Designing a minibinder for an acidic patch on a putative acetyltransferase

A surface crowded with carboxylates poses an awkward chemical problem. Glutamate and aspartate are comfortable in water, and a binder that covers them must compensate for the water it displaces. This site, on a putative acetyltransferase from Hyphomicrobium, mixes such acids with a few nonpolar side chains.

The target sequence is: MSNEFPLRPFLPADTMALRDLFAQSIEELTADDYDEDQRLAWAASAADADAFRARLGGTLTLIVQVEGEYLGFGSLKDNKTIDMLYVHPDFAGEGVGSAIADALEKIAGARGAEAVTVDASDTAMPFFEGRGYAAVQRNSVPRDDQWLSNTTMIKPLKDAKAKAETSAKPS

The starting minibinder, 83 residues long, is: VEEEFEALLEKYRDTSYMSKRAQLLLKLVKAVFKRFKRYKALTGEEDEADIAALRELREKFLAQLAKDAAKRARGEDPDAPDD

Folding the sequences together gives this model.
Amino acid sequence: MSNEFPLRPFLPADTMALRDLFAQSIEELTADDYDEDQRLAWAASAADADAFRARLGGTLTLIVQVEGEYLGFGSLKDNKTIDMLYVHPDFAGEGVGSAIADALEKIAGARGAEAVTVDASDTAMPFFEGRGYAAVQRNSVPRDDQWLSNTTMIKPLKDAKAKAETSAKPS
Amino acid sequence: VEEEFEALLEKYRDTSYMSKRAQLLLKLVKAVFKRFKRYKALTGEEDEADIAALRELREKFLAQLAKDAAKRARGEDPDAPDD
Repeated sequence: MSNEFPLRPFLPADTMALRDLFAQSIEELTADDYDEDQRLAWAASAADADAFRARLGGTLTLIVQVEGEYLGFGSLKDNKTIDMLYVHPDFAGEGVGSAIADALEKIAGARGAEAVTVDASDTAMPFFEGRGYAAVQRNSVPRDDQWLSNTTMIKPLKDAKAKAETSAKPS
Repeated sequence: VEEEFEALLEKYRDTSYMSKRAQLLLKLVKAVFKRFKRYKALTGEEDEADIAALRELREKFLAQLAKDAAKRARGEDPDAPDD
């Protein structure tokens, strides 16, 4: 499974391809949950290519690329928060999102995070629920003249329990 | 270009017998072909990079089918990891 969807780090040259993927994913995957004006406003958040590149480069961003084609990307901010997770619409439900989330969660845990959080769109919420994230807060986020709902979700990591048990050892 | 890839996708319409790798390669052909058609519809031009990508993916797909068939002939599982 993991060998089918190899992961690599983001490079600045990927910016325009990922911007296209971001817009395409929003347009094609979220229509059941967000209307056209909301989706346009959401996609417009990547309109400034320099700002988008800085956002991707300022976080741990991983890409799934197979035979030169971009299938998905995701980013981990502050070793705690999944900032972005987007999958090519033609590959939705094929395990690309899971491969990315697995890697980001593993890296977060290995670097000491006790939990991972995400502000999940209504479209993404079932995906994160299936991975063991629990909803803790409903949000409404302004985008230009639109308001988009999302949900803050949290997943405790296994390494936090192992670390707590080790700390109880007498010396 | 359109006719040759429409024919390819029709010929391999049933993917249930294919290995996971072969199915992935064919799905990549479908995705790039969709992008090729969209670009042509919007611009009136054929993107040469898309044509090159399509032909390379087709070659890899057909080679994968042949590799899978050879594995089955030896009694091996085409989805099993390589040594």

Every structure and binding outcome here comes from computation rather than measurement.

The binder meets the site with its second and third helices. Its R21 and K60 form salt bridges with target E67, R35 with E69, K27 with E94, and K34 with E28 and D90. Binder L24, L28 and A31 lie against target F91. Each variant adds swaps to the template, meaning the best design so far. Swapped positions always belong to the binder, and their contact partners to the target.

The first variant, R35Y+K60T, replaces the side chains that bridge to E69 and E67. It is predicted to be a far poorer binder than the template. No reliable bound arrangement emerges, plausibly because two charge pairs go at once. The starting design stays as the template.

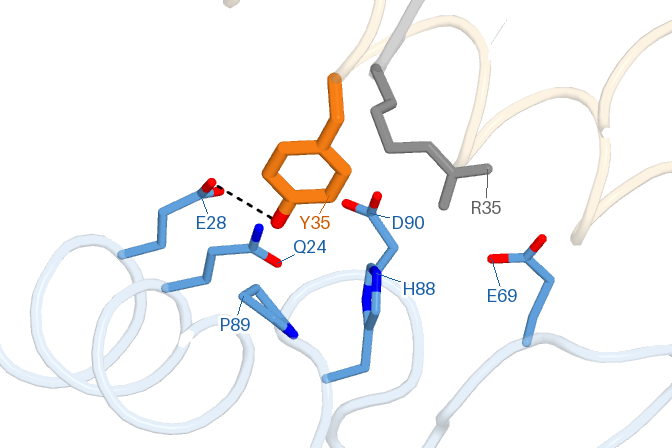
R35Y near target E69, H88 and D90, with the old side chain gray, the new one orange and target residues blue. Dashes in these pictures mark polar contacts in a single prediction; the discussion ignores those that don't recur across predictions.

R38P+K60T changes R38, which only grazes Q24 and E28, along with the lysine paired with E67. Predicted affinity drops steeply. P38 has no lasting contact and T60 hardly reaches E67, though binder L24 picks up target F5 and binder K27 bonds to the D90 backbone. The lost salt bridge could be responsible, as could proline's tendency to disrupt a helix.

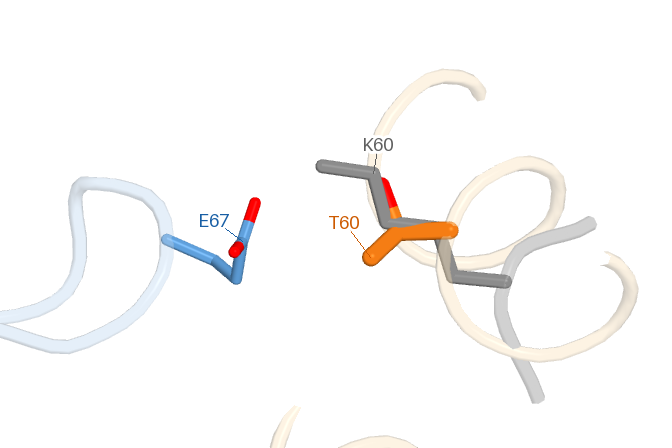
K60T beside target E67.

K20H+V32H alters K20, which has no regular partner, and V32, which rests on E69. Modelled binding deteriorates badly, and the binder cannot be placed with confidence. Histidine may fit poorly where the compact valine sat, but there are no contacts to confirm that.

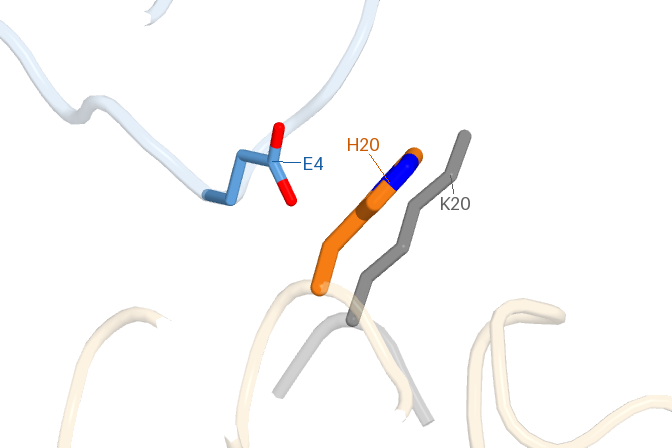
K20H near target E4.

K20R+A53K changes the same unpartnered lysine and a third-helix alanine that just brushes E69. The pair is predicted to improve binding and becomes the template. K53 hydrogen bonds to the backbone of E67, while R20 only skims E4. Elsewhere, binder A31 meets D90 and binder E56 sits close to E67. Lysine's reach to the backbone is a plausible explanation, although neither swap is tested alone.

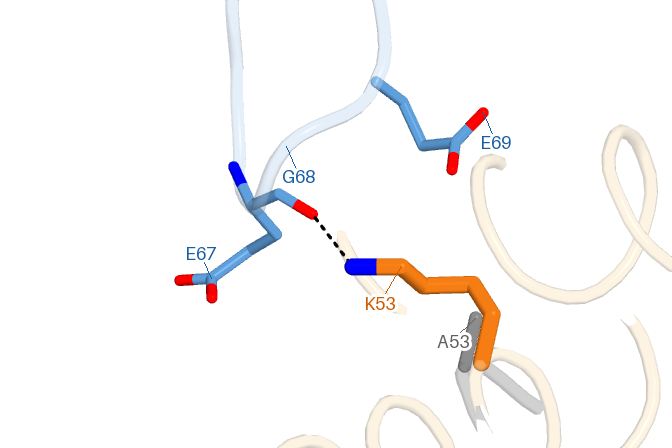
A53K beside target E67, G68 and E69.

Next comes K34G+R35L, at the lysine bridging E28 and D90 and the arginine bridging E69. The prediction is much weaker binding, with no dependable pose. Neither replacement can pair with an acid, and glycine may also loosen the second helix.

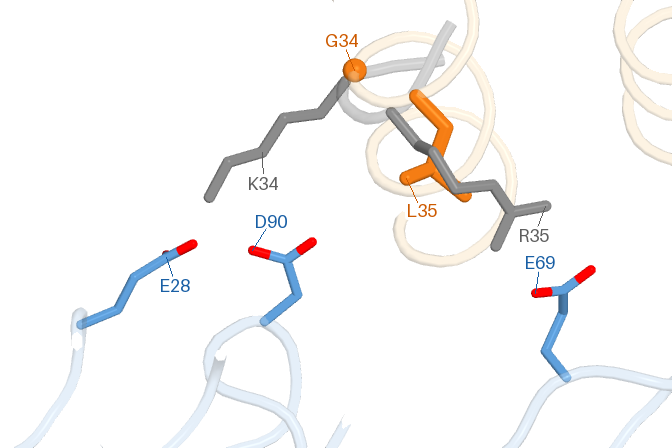
K34G+R35L with target E28, E69 and D90.

E56H replaces the binder glutamate lying near the likewise negative E67. With it in place, the binder is expected to match the template. H56 hydrogen bonds to E67 and binder K53 gains a salt bridge to E69, while binder L25 loses touch with E67. These changes may offset one another, and the swap is not kept.

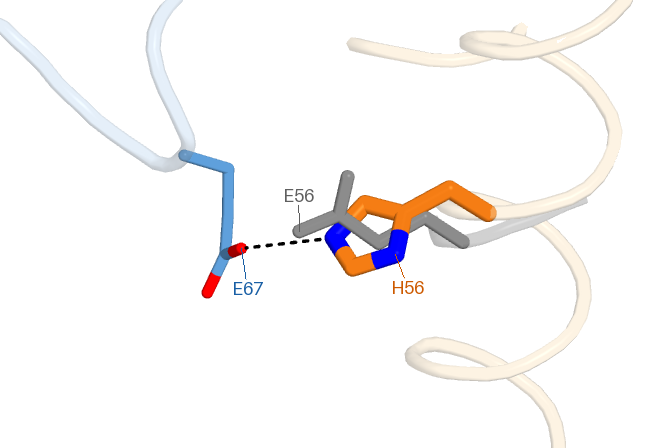
E56H beside target E67.

L24W+D82S changes a leucine nestled against V66 and F91, plus a loop aspartate with no stable contact. The computed binding is far inferior to the template's, and no convincing complex forms. Tryptophan may be too bulky for this nonpolar spot, though a role for D82S cannot be excluded.

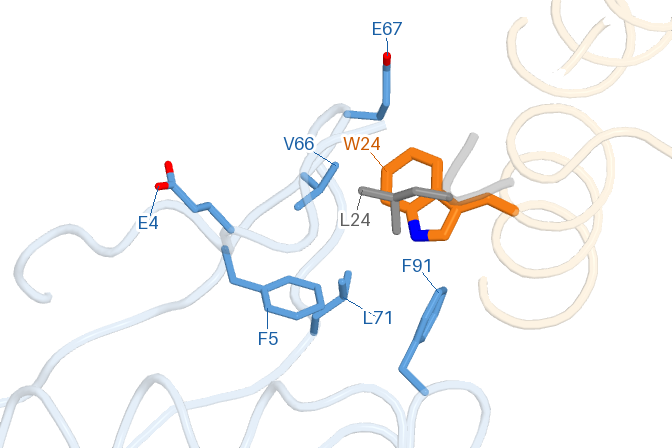
L24W among target F5, V66, L71 and F91.

L24V+L28Q changes that leucine again, together with L28, which lies across V66, E67, E69 and F91. Predicted affinity falls sharply, and the binder's placement becomes uncertain. Shortening one leucine and making the other polar probably spoils the hydrophobic centre of the interface.

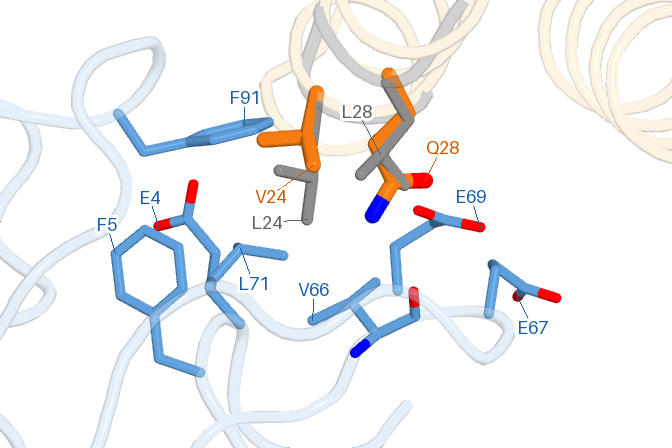
L24V+L28Q laid onto the template's pose, with target V66, E67, E69 and F91.

K27R replaces a lysine that leans on F91 and E94 and forms a salt bridge with the latter. Modelled binding holds steady. Arginine makes the same contacts, suggesting that either long, positive side chain serves here. The template is unchanged.

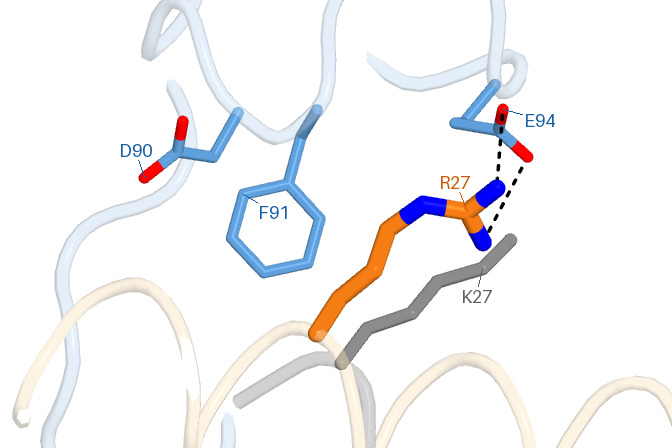
K27R with target D90, F91 and E94.

K60Y+K67W puts aromatic rings in place of the lysine bridging to target E67 and of binder K67, which has no consistent partner. The pair is predicted to impair binding. Y60 still rests on E67 but cannot pair with its charge, W67 finds no partner, and binder L25 and E56 lose their proximity to E67. Packing alone seems a poor substitute for the salt bridge.

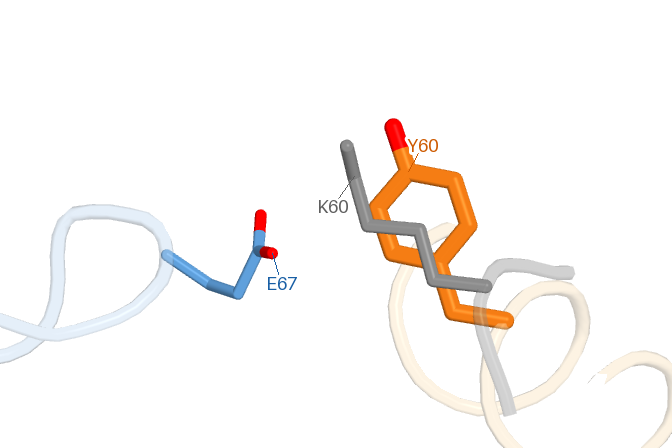
K60Y beside target E67.

K27R+K34H revisits the lysine on F91 and E94 and also changes the one bridging E28 and D90. The call is stronger predicted binding, and both swaps enter the template. H34 hydrogen bonds to D90, and R27 keeps the old contacts while adding a hydrogen bond to the D90 backbone. Binder L25 comes off E67. Since K27R alone was neutral, the gain probably depends on histidine, either by itself or together with the arginine.

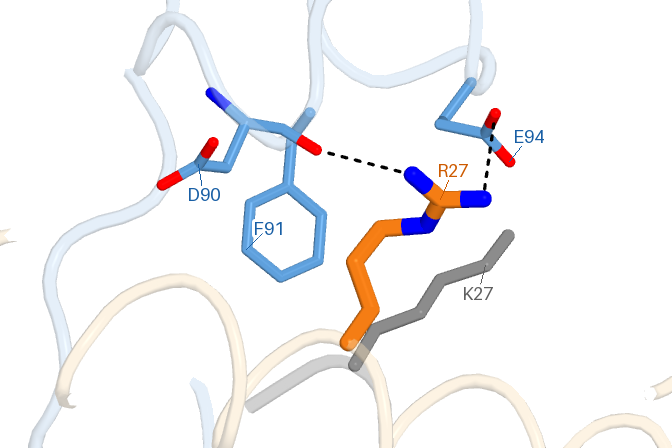
K27R, from K27R+K34H, with target D90, F91 and E94.

R20K+H34K restores two original lysines, replacing an arginine that in this template bridges to E4 and the histidine bonded to D90. The variant is expected to underperform the template. K34 regains its bridges to E28 and D90, but K20 scarcely reaches E4 and binder R27 loses its backbone bond. This fits the idea that H34 helps R27 engage D90, although R20K may share the cost.

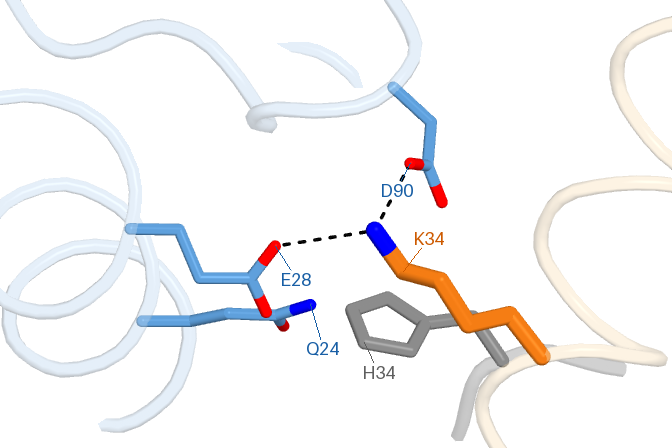
H34K with target Q24, E28 and D90.

L57N swaps a third-helix leucine that presses against E67. In the prediction, this single change leaves the binder far inferior to the template. N57 makes no sustained contact. Glutamate has a nonpolar stem beneath its charge, and leucine probably covers it in a way that polar asparagine cannot. Asparagine is also less suited to a helix.

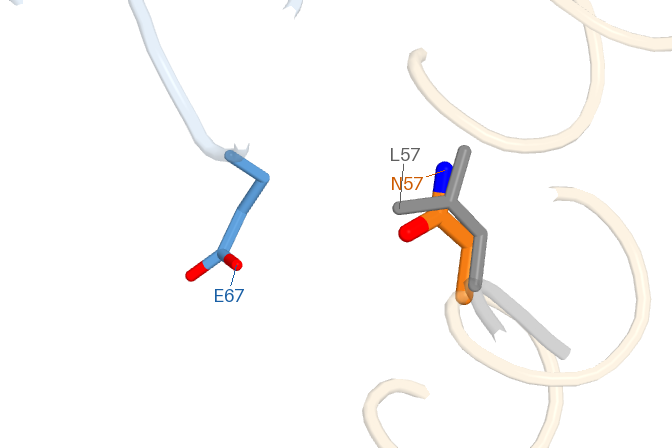
L57N beside target E67.

R21K+K60S changes both residues that form salt bridges with E67. Computed affinity goes down. Neither K21 nor S60 holds a contact, which suggests that positive charge at position 21 is not enough here without arginine's reach and shape.

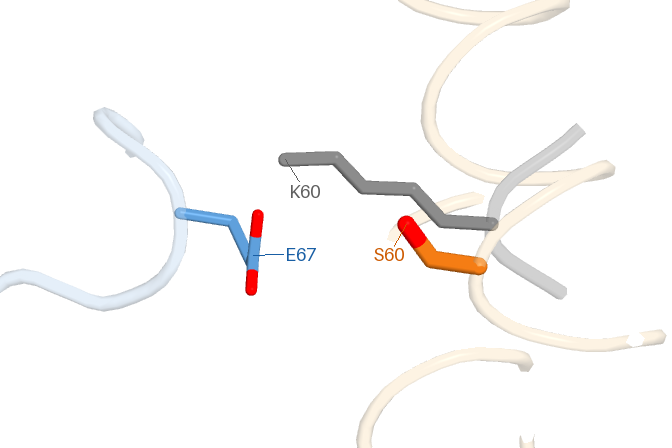
K60S beside target E67.

A31M lengthens a small second-helix side chain that touches D90. Predicted binding improves, and the swap joins the template. M31 keeps D90 and also settles against E69, H88 and F91. Flexible, uncharged methionine probably fills space that alanine left empty.

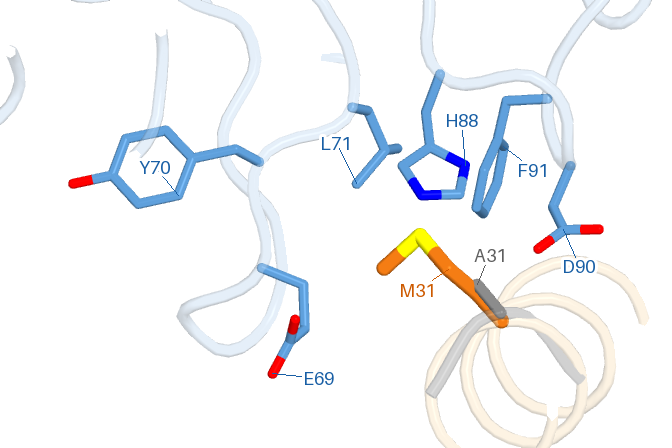
A31M among target E69, H88, D90 and F91.

R35D+R38V replaces the arginine paired with E69 and the one lightly touching Q24 and E28. The swaps are predicted to impair binding severely. D35 merely grazes Q24, V38 has no firm contact, and binder R27 and H34 both lose their hydrogen bonds to D90. Putting a negative charge among so many acids is a likely cause.

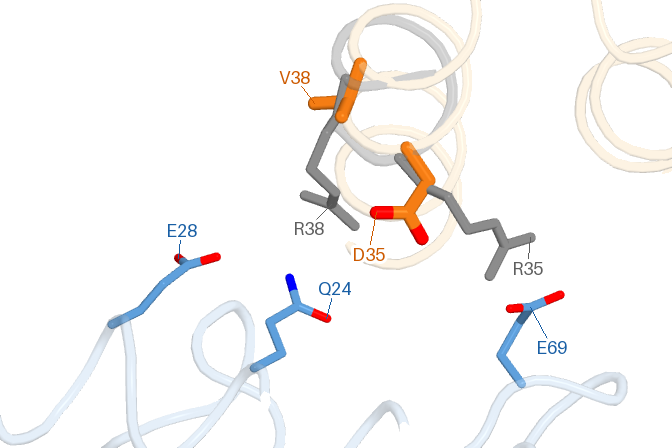
R35D+R38V with target Q24, E28 and E69.

M31R+R38P changes the methionine lying against E69, H88, D90 and F91, and again the arginine near Q24 and E28. The forecast is greatly reduced binding. R31 bridges to E69, hydrogen bonds to H88 and lies against H88 and F91, but P38 has no partner and binder R27 loses its backbone bond. The new contacts look favorable and do not explain the drop. A proline in the helix or a partly buried charge might.

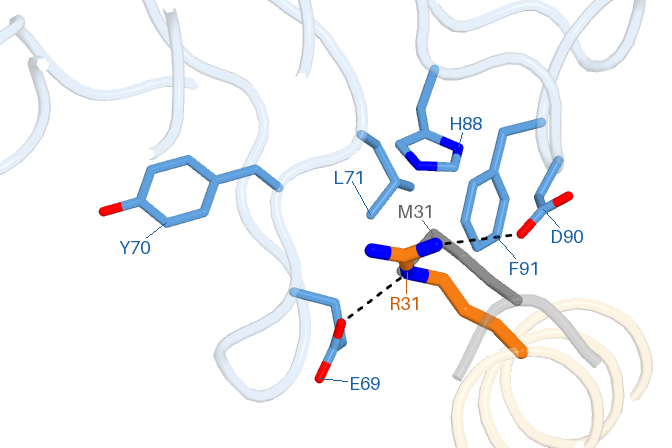
M31R among target E69, H88, D90 and F91.

P78I alters a loop proline with no persistent target contact. With isoleucine there, the binder is predicted to match the template. I78 also stays clear of the target, which probably explains the lack of effect, and the swap is not kept.

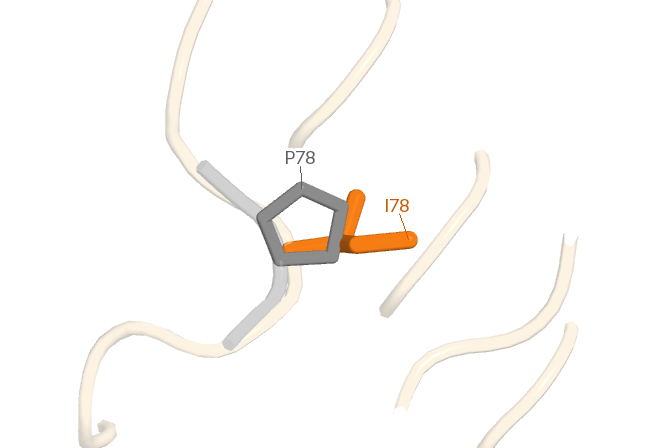
P78I, with no target residue close enough to draw.

The best design is the start with K20R+K27R+A31M+K34H+A53K. It is predicted to bind far better than the starting minibinder, and its interface is modelled with confidence.

Its sequence is: VEEEFEALLEKYRDTSYMSRRAQLLLRLVKMVFHRFKRYKALTGEEDEADIAKLRELREKFLAQLAKDAAKRARGEDPDAPDD

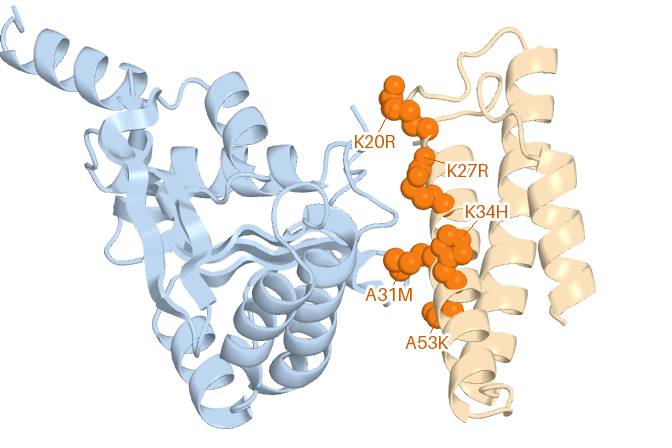
The whole final complex, with the target pale blue, the binder pale orange and side chains that differ from the start as orange spheres.

The predictions favor a nonpolar centre surrounded by positive charges and hydrogen bond donors. In the centre, binder L24 and L28 together cover target V66 and F91, methionine at position 31 reaches from E69 to H88, D90 and F91, and V32 and L57 rest against E69 and E67 respectively. The evidence is cleanest for M31 and L57, since single swaps test both positions.

Around that centre, the favored design pairs binder R21 and K60 with target E67, R35 with E69, and R27 with E94. Binder K53 and R27 also bond to the target backbone, at E67 and D90. More salt bridges are not always better: alongside R27, a histidine at position 34 that hydrogen bonds to D90 is preferred to a lysine that pairs with acids.

The predictions argue against making the interface leucines polar, resizing L24, removing or reversing the charges at positions 35 and 60, and putting proline or glycine in the second helix. Most of those warnings come from paired swaps, so they apply more firmly to the combinations than to any one change.